The binder covered a patch of strands and loops on a Down syndrome cell adhesion molecule-like protein from Trichonephila clavata. That surface mixed exposed aromatic and other greasy side chains with polar groups and accessible backbone. All structures and binding effects here came from computation, and none was measured.

Target sequence: MAVSWFALSMILFTPSLSLNDVPQIGPFNFPGNIDVGMRASVQCAVMTGEPPFQFSWFKDGHKLADPHGISIGNFGDFISNLIISKVDANSNGNYTCKVSNSAGFDERSAVLSVKGVY

Starting binder: DNFFDEFYRDNPDFVDEFLAADSLDEKDALAEAYLDDPDSYRYFADLLERNFGARFGERRIRILFYVFMLELDQPGEPDVELFREMVQFLIAN

Co-folded model of the target and the binder:
């Protein structure tokens, strides 16, 4: 994180904002060395903040609304899991998880690069 | 051997059942049932303490266990360093 913790934690916006309640997404990456035809998944885990959470997934800035070959599901109250059953050239891209609650939101992105596609 | 190997060695029947489950909903129910058993809960909390020197409240234990099990469920080897980074994130916050 390049953002200064003291600048982010400056109580200038408290009491109207509780930073402890705003979601924070944990480390978020695809596995390395993913070849065509392999399964790939990534977990969007909310590490802090108060439920309920709303999860949204984006690929290259476009919301994933009814994606072919991609499964999105919840695992408990704190995790959204994105699974690509068989990666191909169309799987390459920048995937973003956005999580929100009544206090705010957080976003994290991970790039999927499939080996062996031209 | 890493802490994923340690967990599997000590919980082989549970891990086999979790990996064999066909849906995320079934896996979710299995993970929840594991943590609802006090001895199992204590085992995982102790595993975290042994490997990271930290104890967490119930919410954080559940988050970490779900991440742990989903990482175990990935094809190939679990990403030990990613999980370590997640634990350190919680210690720092």
């Amino acid at each position: 994180m390049a953002v200064s913790w003291f600048a982010l934690s400056m109580i200038l916006f408290t009491p109207s904002l509780s930073l402890n309640d705003v979601p924070q997404i944990g480390p978020f990456n695809f596995p390395g060395n993913i070849d065509v035809g392999m399964r790939a998944s990534v977990q969007c885990a909310v590490m802090t903040g108060e439920p309920p959470f709303q999860f949204s997934w984006f690929k290259d800035g476009h919301k994933l609304a009814d994606p072919h070959g991609i499964s999105i599901g919840n695992f408990g109250d704190f995790i959204s899991n994105l699974i690509i059953s068989k990666v191909d050239a169309n799987s390459n891209g920048n995937y973003t998880c956005k999580v929100s609650n009544s206090a705010g939101f957080d976003e994290r992105s991970a790039v999927l690069s499939v080996k062996g596609v031209y | 051997d890493n802490f994923f190997d340690e967990f599997y060695r000590d919980n082989p029947d549970f891990v086999d059942e979790f990996l064999a489950a066909d849906s995320l909903d079934e896996k979710d129910a299995l993970a929840e049932a594991y943590l609802d058993d006090p001895d199992s809960y204590r085992y995982f909390a102790d595993l975290l303490e042994r490997n990271f020197g930290a104890r967490f409240g119930e919410r954080r234990i559940r988050i970490l266990f779900y991440v742990f099990m989903l990482e175990l469920d990935q094809p190939g080897e679990p990403d030990v360093e990613l999980f370590r980074e997640m634990v350190q994130f919680l210690i720092a916050n």

The binder's helices 2 and 3 gathered around target Phe75. Helix 5 ran across target Phe78, Ile79 and Gln43, the following loop reached target Ser41 and Arg39, and helix 6 lay over target Pro27 and Met47. Every mutation was made in the binder, on the best design so far, called the parent sequence.

## Trial 1: Glu71Asp

Glu71, in helix 5, only grazed target Gln43. With Glu71Asp, predicted affinity stayed about where it was, and the parent sequence stood. The shorter aspartate made no steady target contact, so the original touch probably mattered little.

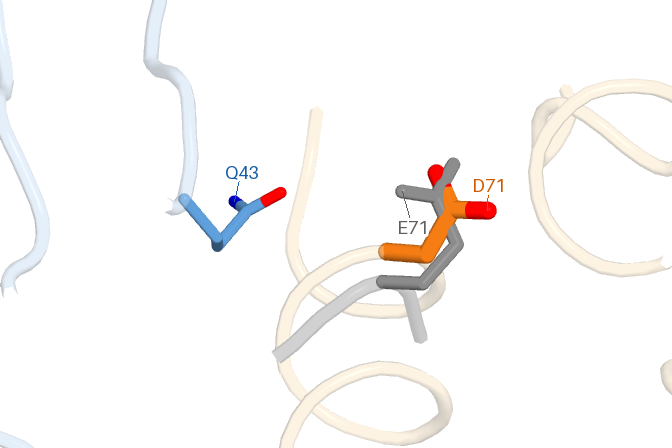
Glu71Asp near target Gln43, with the old side chain gray, the new one orange and target residues blue. The close-ups each come from a single predicted structure, whose polar contacts are dashed; the discussion ignores those that don't recur across predictions.

## Trial 2: Glu85Asp

Glu85, in helix 6, rested against target Pro27. The prediction for Glu85Asp was a probable wash, and it was not kept. Aspartate hardly reached the proline, suggesting that this packing was dispensable.

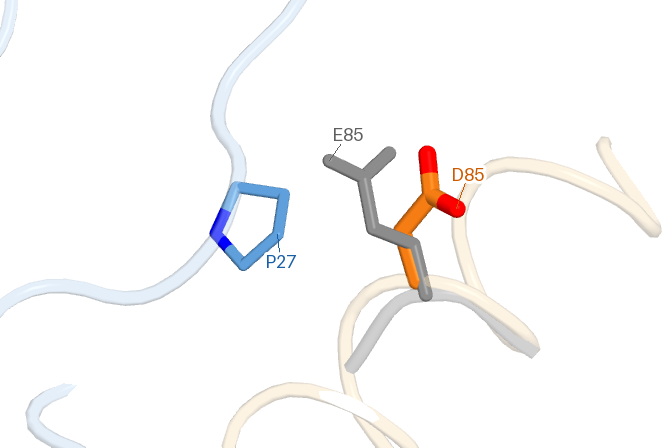
Glu85Asp beside target Pro27.

## Trial 3: Asn93Leu

Asn93, the binder's last residue, brushed target Gln24. Predicted binding under Asn93Leu improved, and this became the parent sequence. Leucine lightly touched target Gln24, Met47 and Thr48, while binder Gln74, Leu82 and Phe89 gained packing on target Ser41, Phe28 and Gly26, respectively. A nonpolar end may have helped seat helix 6, though leucine's own contacts were too faint to settle the cause.

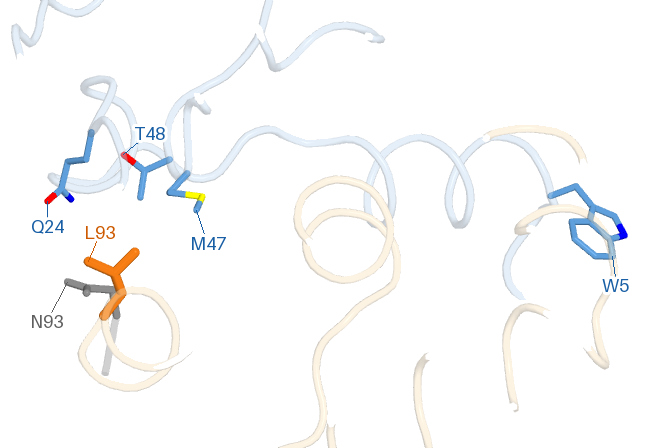
Asn93Leu with target Gln24, Met47 and Thr48.

## Trial 4: Leu70Ile

Leu70, in helix 5, sat against target Gln43 and Phe75. For Leu70Ile the model gave impaired binding, and the mutation was dropped. Isoleucine kept both partners and added target Ile79, but binder Lys27 and Ala31 left target Phe75, and binder Gln74 lost its hydrogen bond to the backbone of target Ser41. The site seemed sensitive to shape, since merely moving a branch disturbed other contacts.

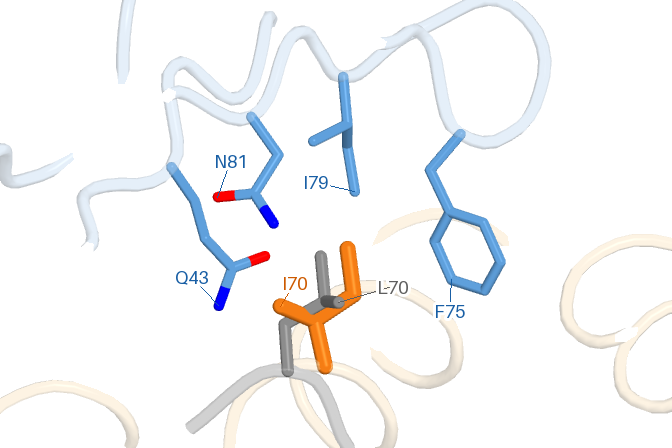
Leu70Ile among target Gln43, Phe75, Ile79 and Asn81.

## Trial 5: Leu24Pro

Leu24, early in helix 3, lay on target Gly73 and Phe75. With Leu24Pro, computed affinity held roughly level, leaving the parent sequence in place. Proline retained both contacts, although binder Phe18 and Ala31 came off target Phe75. Proline is often tolerated at the start of a helix, which may have applied here.

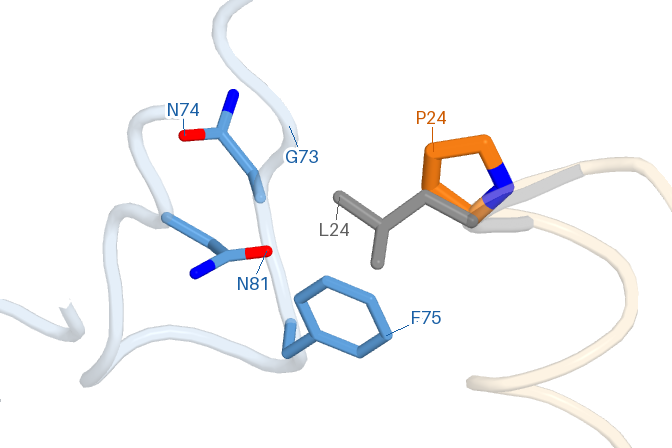
Leu24Pro near target Gly73 and Phe75.

## Trial 6: Ala31Ser

Ala31, further along helix 3, touched target Phe75. Ala31Ser was modelled as a likely wash and was not carried forward. Serine met the same ring, apparently small enough to stand in for alanine.

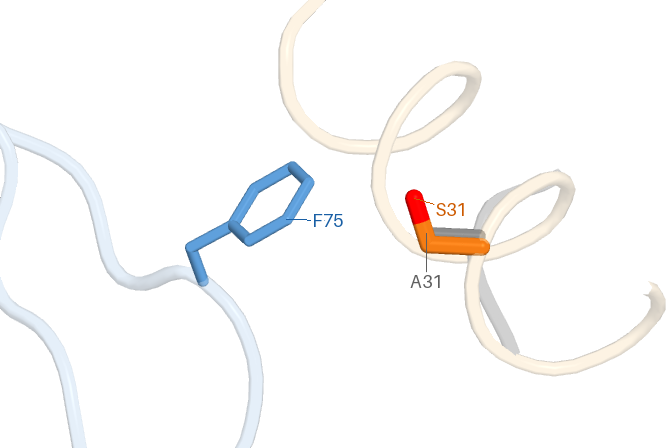
Ala31Ser against target Phe75.

## Trial 7: Arg59Glu

Arg59, in helix 5, formed a salt bridge with target Glu50, hydrogen-bonded to the backbone of target Gly49 and leaned on target Phe78. Predicted binding under Arg59Glu was impaired, so arginine stayed. Glutamate still packed on Phe78 but lost the polar interactions and put a negative charge near Glu50. The loss probably hurt, perhaps with repulsion contributing.

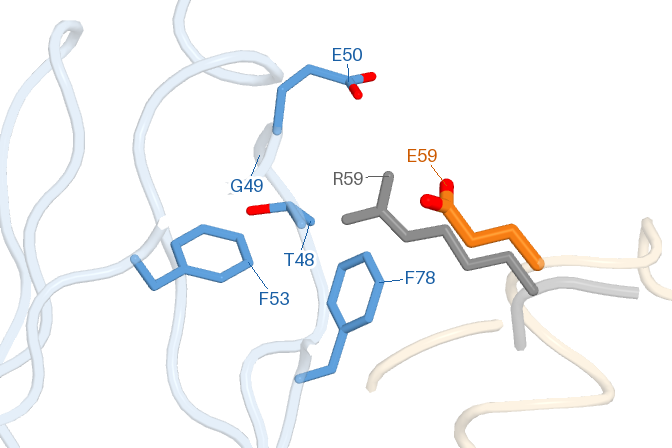
Arg59Glu facing target Gly49, Glu50 and Phe78.

## Trial 8: Asp28Asn

Asp28, in helix 3, packed against target Phe75 and hydrogen-bonded to the backbone of target Gly76. The model returned essentially unaltered binding for Asp28Asn, and the parent sequence remained. Asparagine kept the packing without the hydrogen bond, suggesting that neither that bond nor the charge was essential.

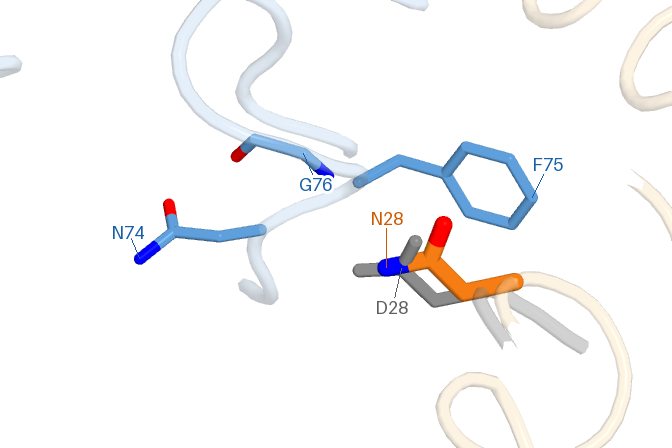
Asp28Asn beside target Phe75 and Gly76.

## Trial 9: Arg59Met

This trial returned to Arg59 and its hold on target Gly49, Glu50 and Phe78. With Arg59Met, predicted affinity fell, and the mutation was discarded. Methionine preserved only the packing on Phe78. Since a neutral replacement also suffered, repulsion was unlikely to be the whole story with glutamate, and arginine's polar interactions appeared valuable in themselves.

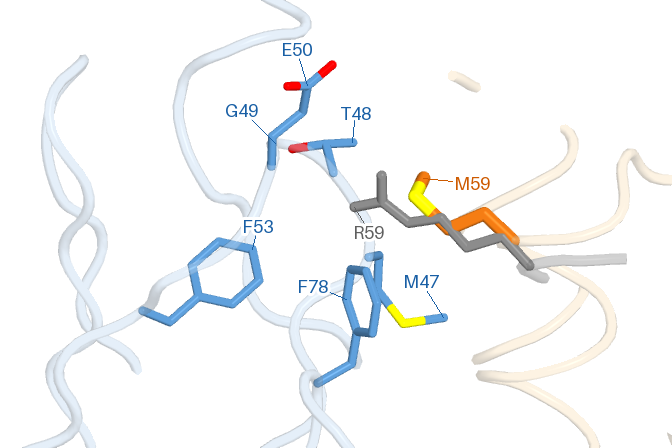
Arg59Met with target Gly49, Glu50 and Phe78.

## Trial 10: Phe89Gln

Phe89, in helix 6, covered target Gly26, Pro27 and Met47. Phe89Gln was computed to be a probable impairment and was left behind. Glutamine only skimmed those residues, along with target Ile25 and Arg108. A flexible polar chain presumably could not replace a broad ring on this largely nonpolar patch.

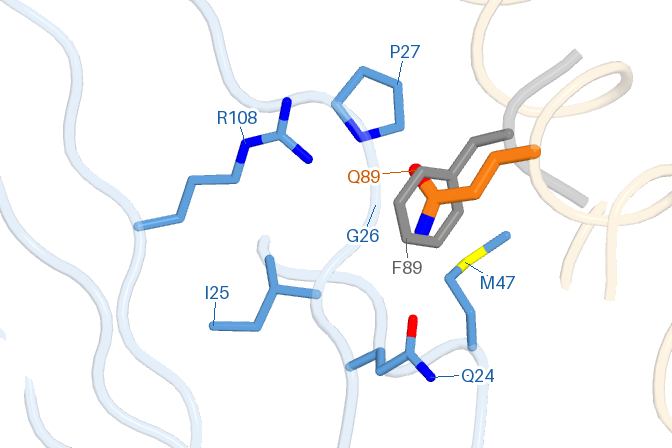
Phe89Gln over target Ile25, Gly26, Pro27, Met47 and Arg108.

## Trial 11: Pro75Asp

Binder Pro75, in the loop after helix 5, rested on target Arg39. Modelled binding under Pro75Asp was about preserved, and the parent sequence did not change. Aspartate hydrogen-bonded to the arginine's backbone without forming a salt bridge, apparently an even trade for the packing.

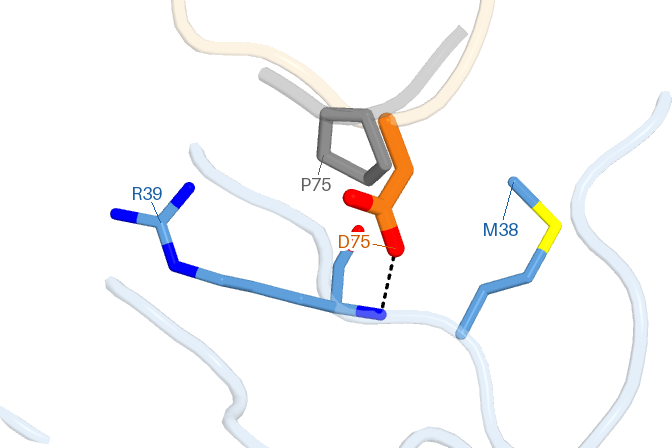
Pro75Asp near target Met38 and Arg39.

## Trial 12: Met86Gln

Met86, in helix 6, lay against target Gly26, Pro27 and Met47. The model indicated improved binding for Met86Gln, which joined Asn93Leu in the parent sequence. Glutamine gave up Gly26 and Met47 but still packed on Pro27 and hydrogen-bonded to its backbone, while binder Phe89 picked up target Gln24. The likely benefit was an amide that could satisfy an exposed backbone carbonyl at about methionine's reach.

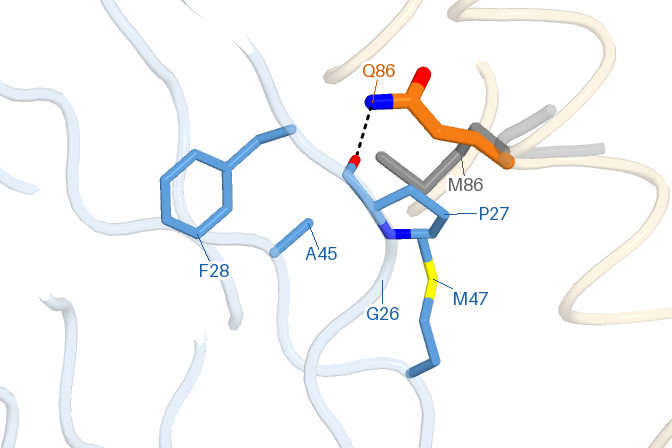
Met86Gln with target Gly26, Pro27, Phe28 and Met47.

## Trial 13: Gln74Thr

Gln74, in the loop after helix 5, packed on target Ser41 and hydrogen-bonded to both its side chain and its backbone. With Gln74Thr, expected affinity dropped, so glutamine was retained. Threonine made only glancing contact with target Arg39, Ser41 and Gln43. Although polar, it was probably too short to reproduce those bonds.

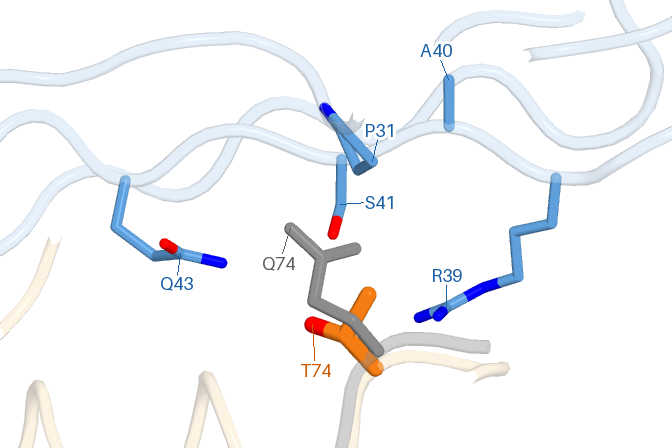
Gln74Thr near target Arg39, Ser41 and Gln43.

## Trial 14: Leu93Ile

In the current parent sequence, the terminal Leu93 rested on target Thr48. Leu93Ile came out as a probable wash in the predictions, and leucine stayed. Isoleucine packed on target Gln24 as well as Thr48, suggesting that the chain end had room for either shape.

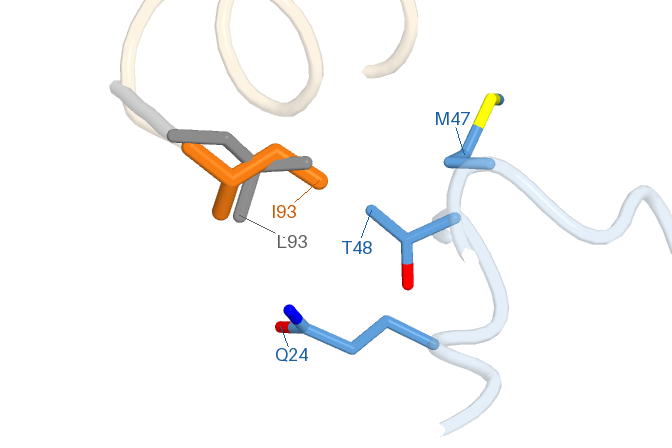
Leu93Ile with target Gln24, Met47 and Thr48.

## Trial 15: Leu70Tyr

Leu70 still lay against target Gln43 and Phe75. Predicted binding under Leu70Tyr was severely impaired, and the mutation was rejected. Tyrosine hydrogen-bonded to target Ser41 and packed on target Gln43 and Asn81, but left Phe75. Binder Asp28 and Gln74 lost their bonds to the target backbone, and binder Leu82 came off target Phe28. The bulky ring probably shifted the binder, costing more than its new bond repaid.

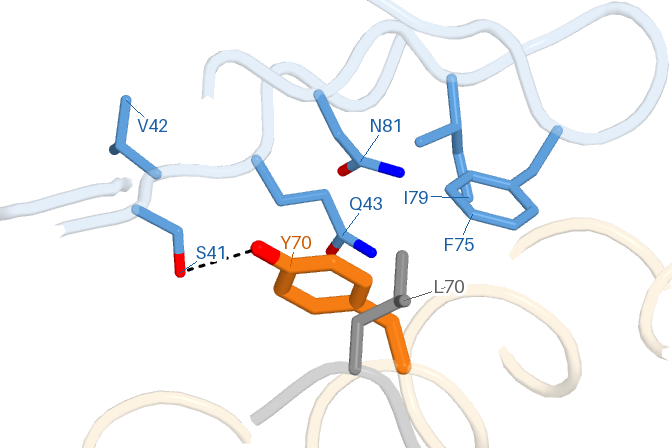
Leu70Tyr among target Ser41, Gln43, Phe75 and Asn81.

## Trial 16: Leu70Phe

The same Leu70, with its contacts to target Gln43 and Phe75, was replaced again. For Leu70Phe the model showed weaker binding, and leucine remained. Phenylalanine packed on target Ser41, Val42, Gln43 and Asn81, but neither it nor binder Leu24 or Lys27 held target Phe75. The penalty was smaller than with tyrosine, yet the three substitutions together pointed to a site fitted to leucine's shape.

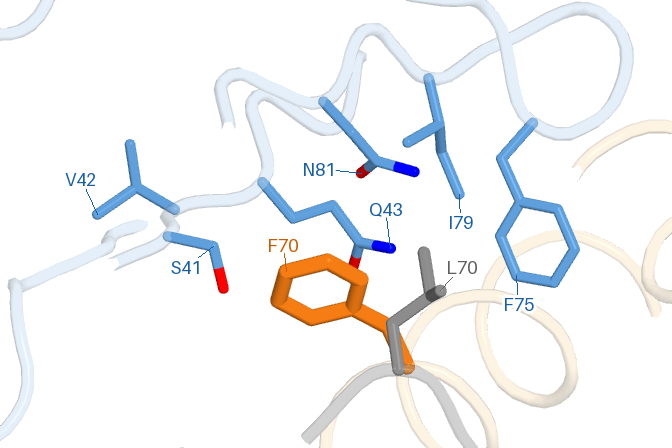
Leu70Phe among target Ser41, Val42, Gln43, Phe75 and Asn81.

## Trial 17: Tyr66Gly

Tyr66, in helix 5, pressed on target Phe75, Gly76 and Ile79. With Tyr66Gly, predicted affinity rose, and the mutation entered the parent sequence. Glycine scarcely met Phe75 and Ile79, binder Leu24 gained target Asn81, and binder Lys27 lost target Phe75. These contacts did not explain the gain. Removing the ring might have relieved crowding, though glycine usually destabilizes helices.

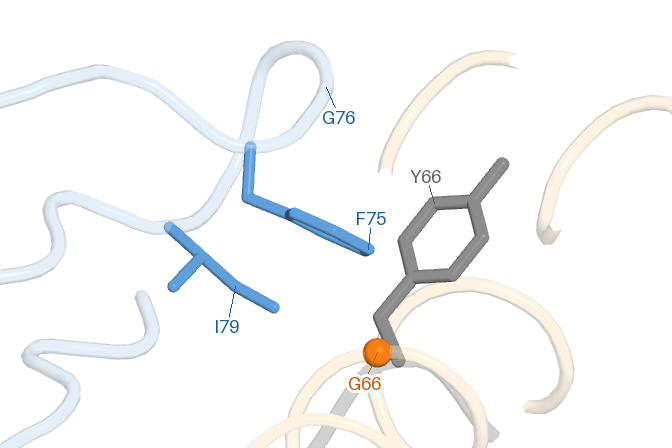
Tyr66Gly beside target Phe75, Gly76 and Ile79.

## What the target wanted

The best design carried Tyr66Gly + Met86Gln + Asn93Leu. It was predicted to bind far better than the start, with a confidently modelled interface.

Final binder: DNFFDEFYRDNPDFVDEFLAADSLDEKDALAEAYLDDPDSYRYFADLLERNFGARFGERRIRILFGVFMLELDQPGEPDVELFREQVQFLIAL

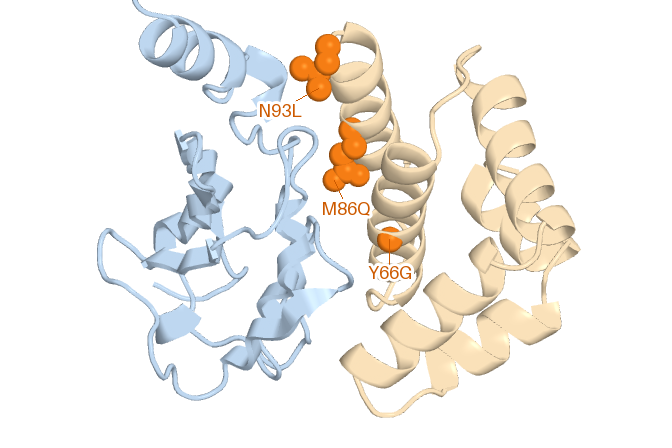
The final complex, with the target pale blue, the binder pale orange and side chains that differ from the start as orange spheres.

The predictions favored well-fitted nonpolar packing alongside polar groups long enough to reach their partners. Target Phe75 was surrounded by binder Phe18, Leu24, Asp28, Ala31 and Leu70. Positions 24, 28 and 31 tolerated the substitutions tried, whereas 70 preferred leucine and nearby 66 did better with glycine than tyrosine. Target Met47 was covered by binder Ile63, Phe89 and Leu90, with the ring at 89 preferred over glutamine and either leucine or isoleucine suiting position 93.

The favored polar anchors were binder Arg59 for target Gly49 and Glu50, binder Gln74 for target Ser41, and binder Gln86 for the backbone of target Pro27. Binder Asp73 also formed a salt bridge with target Arg39 in the final model, though its value went untested. The predictions argued against losing the arginine at 59, shortening 74 to threonine, making 89 polar, or putting isoleucine or an aromatic ring at 70, where new local contacts came with losses elsewhere.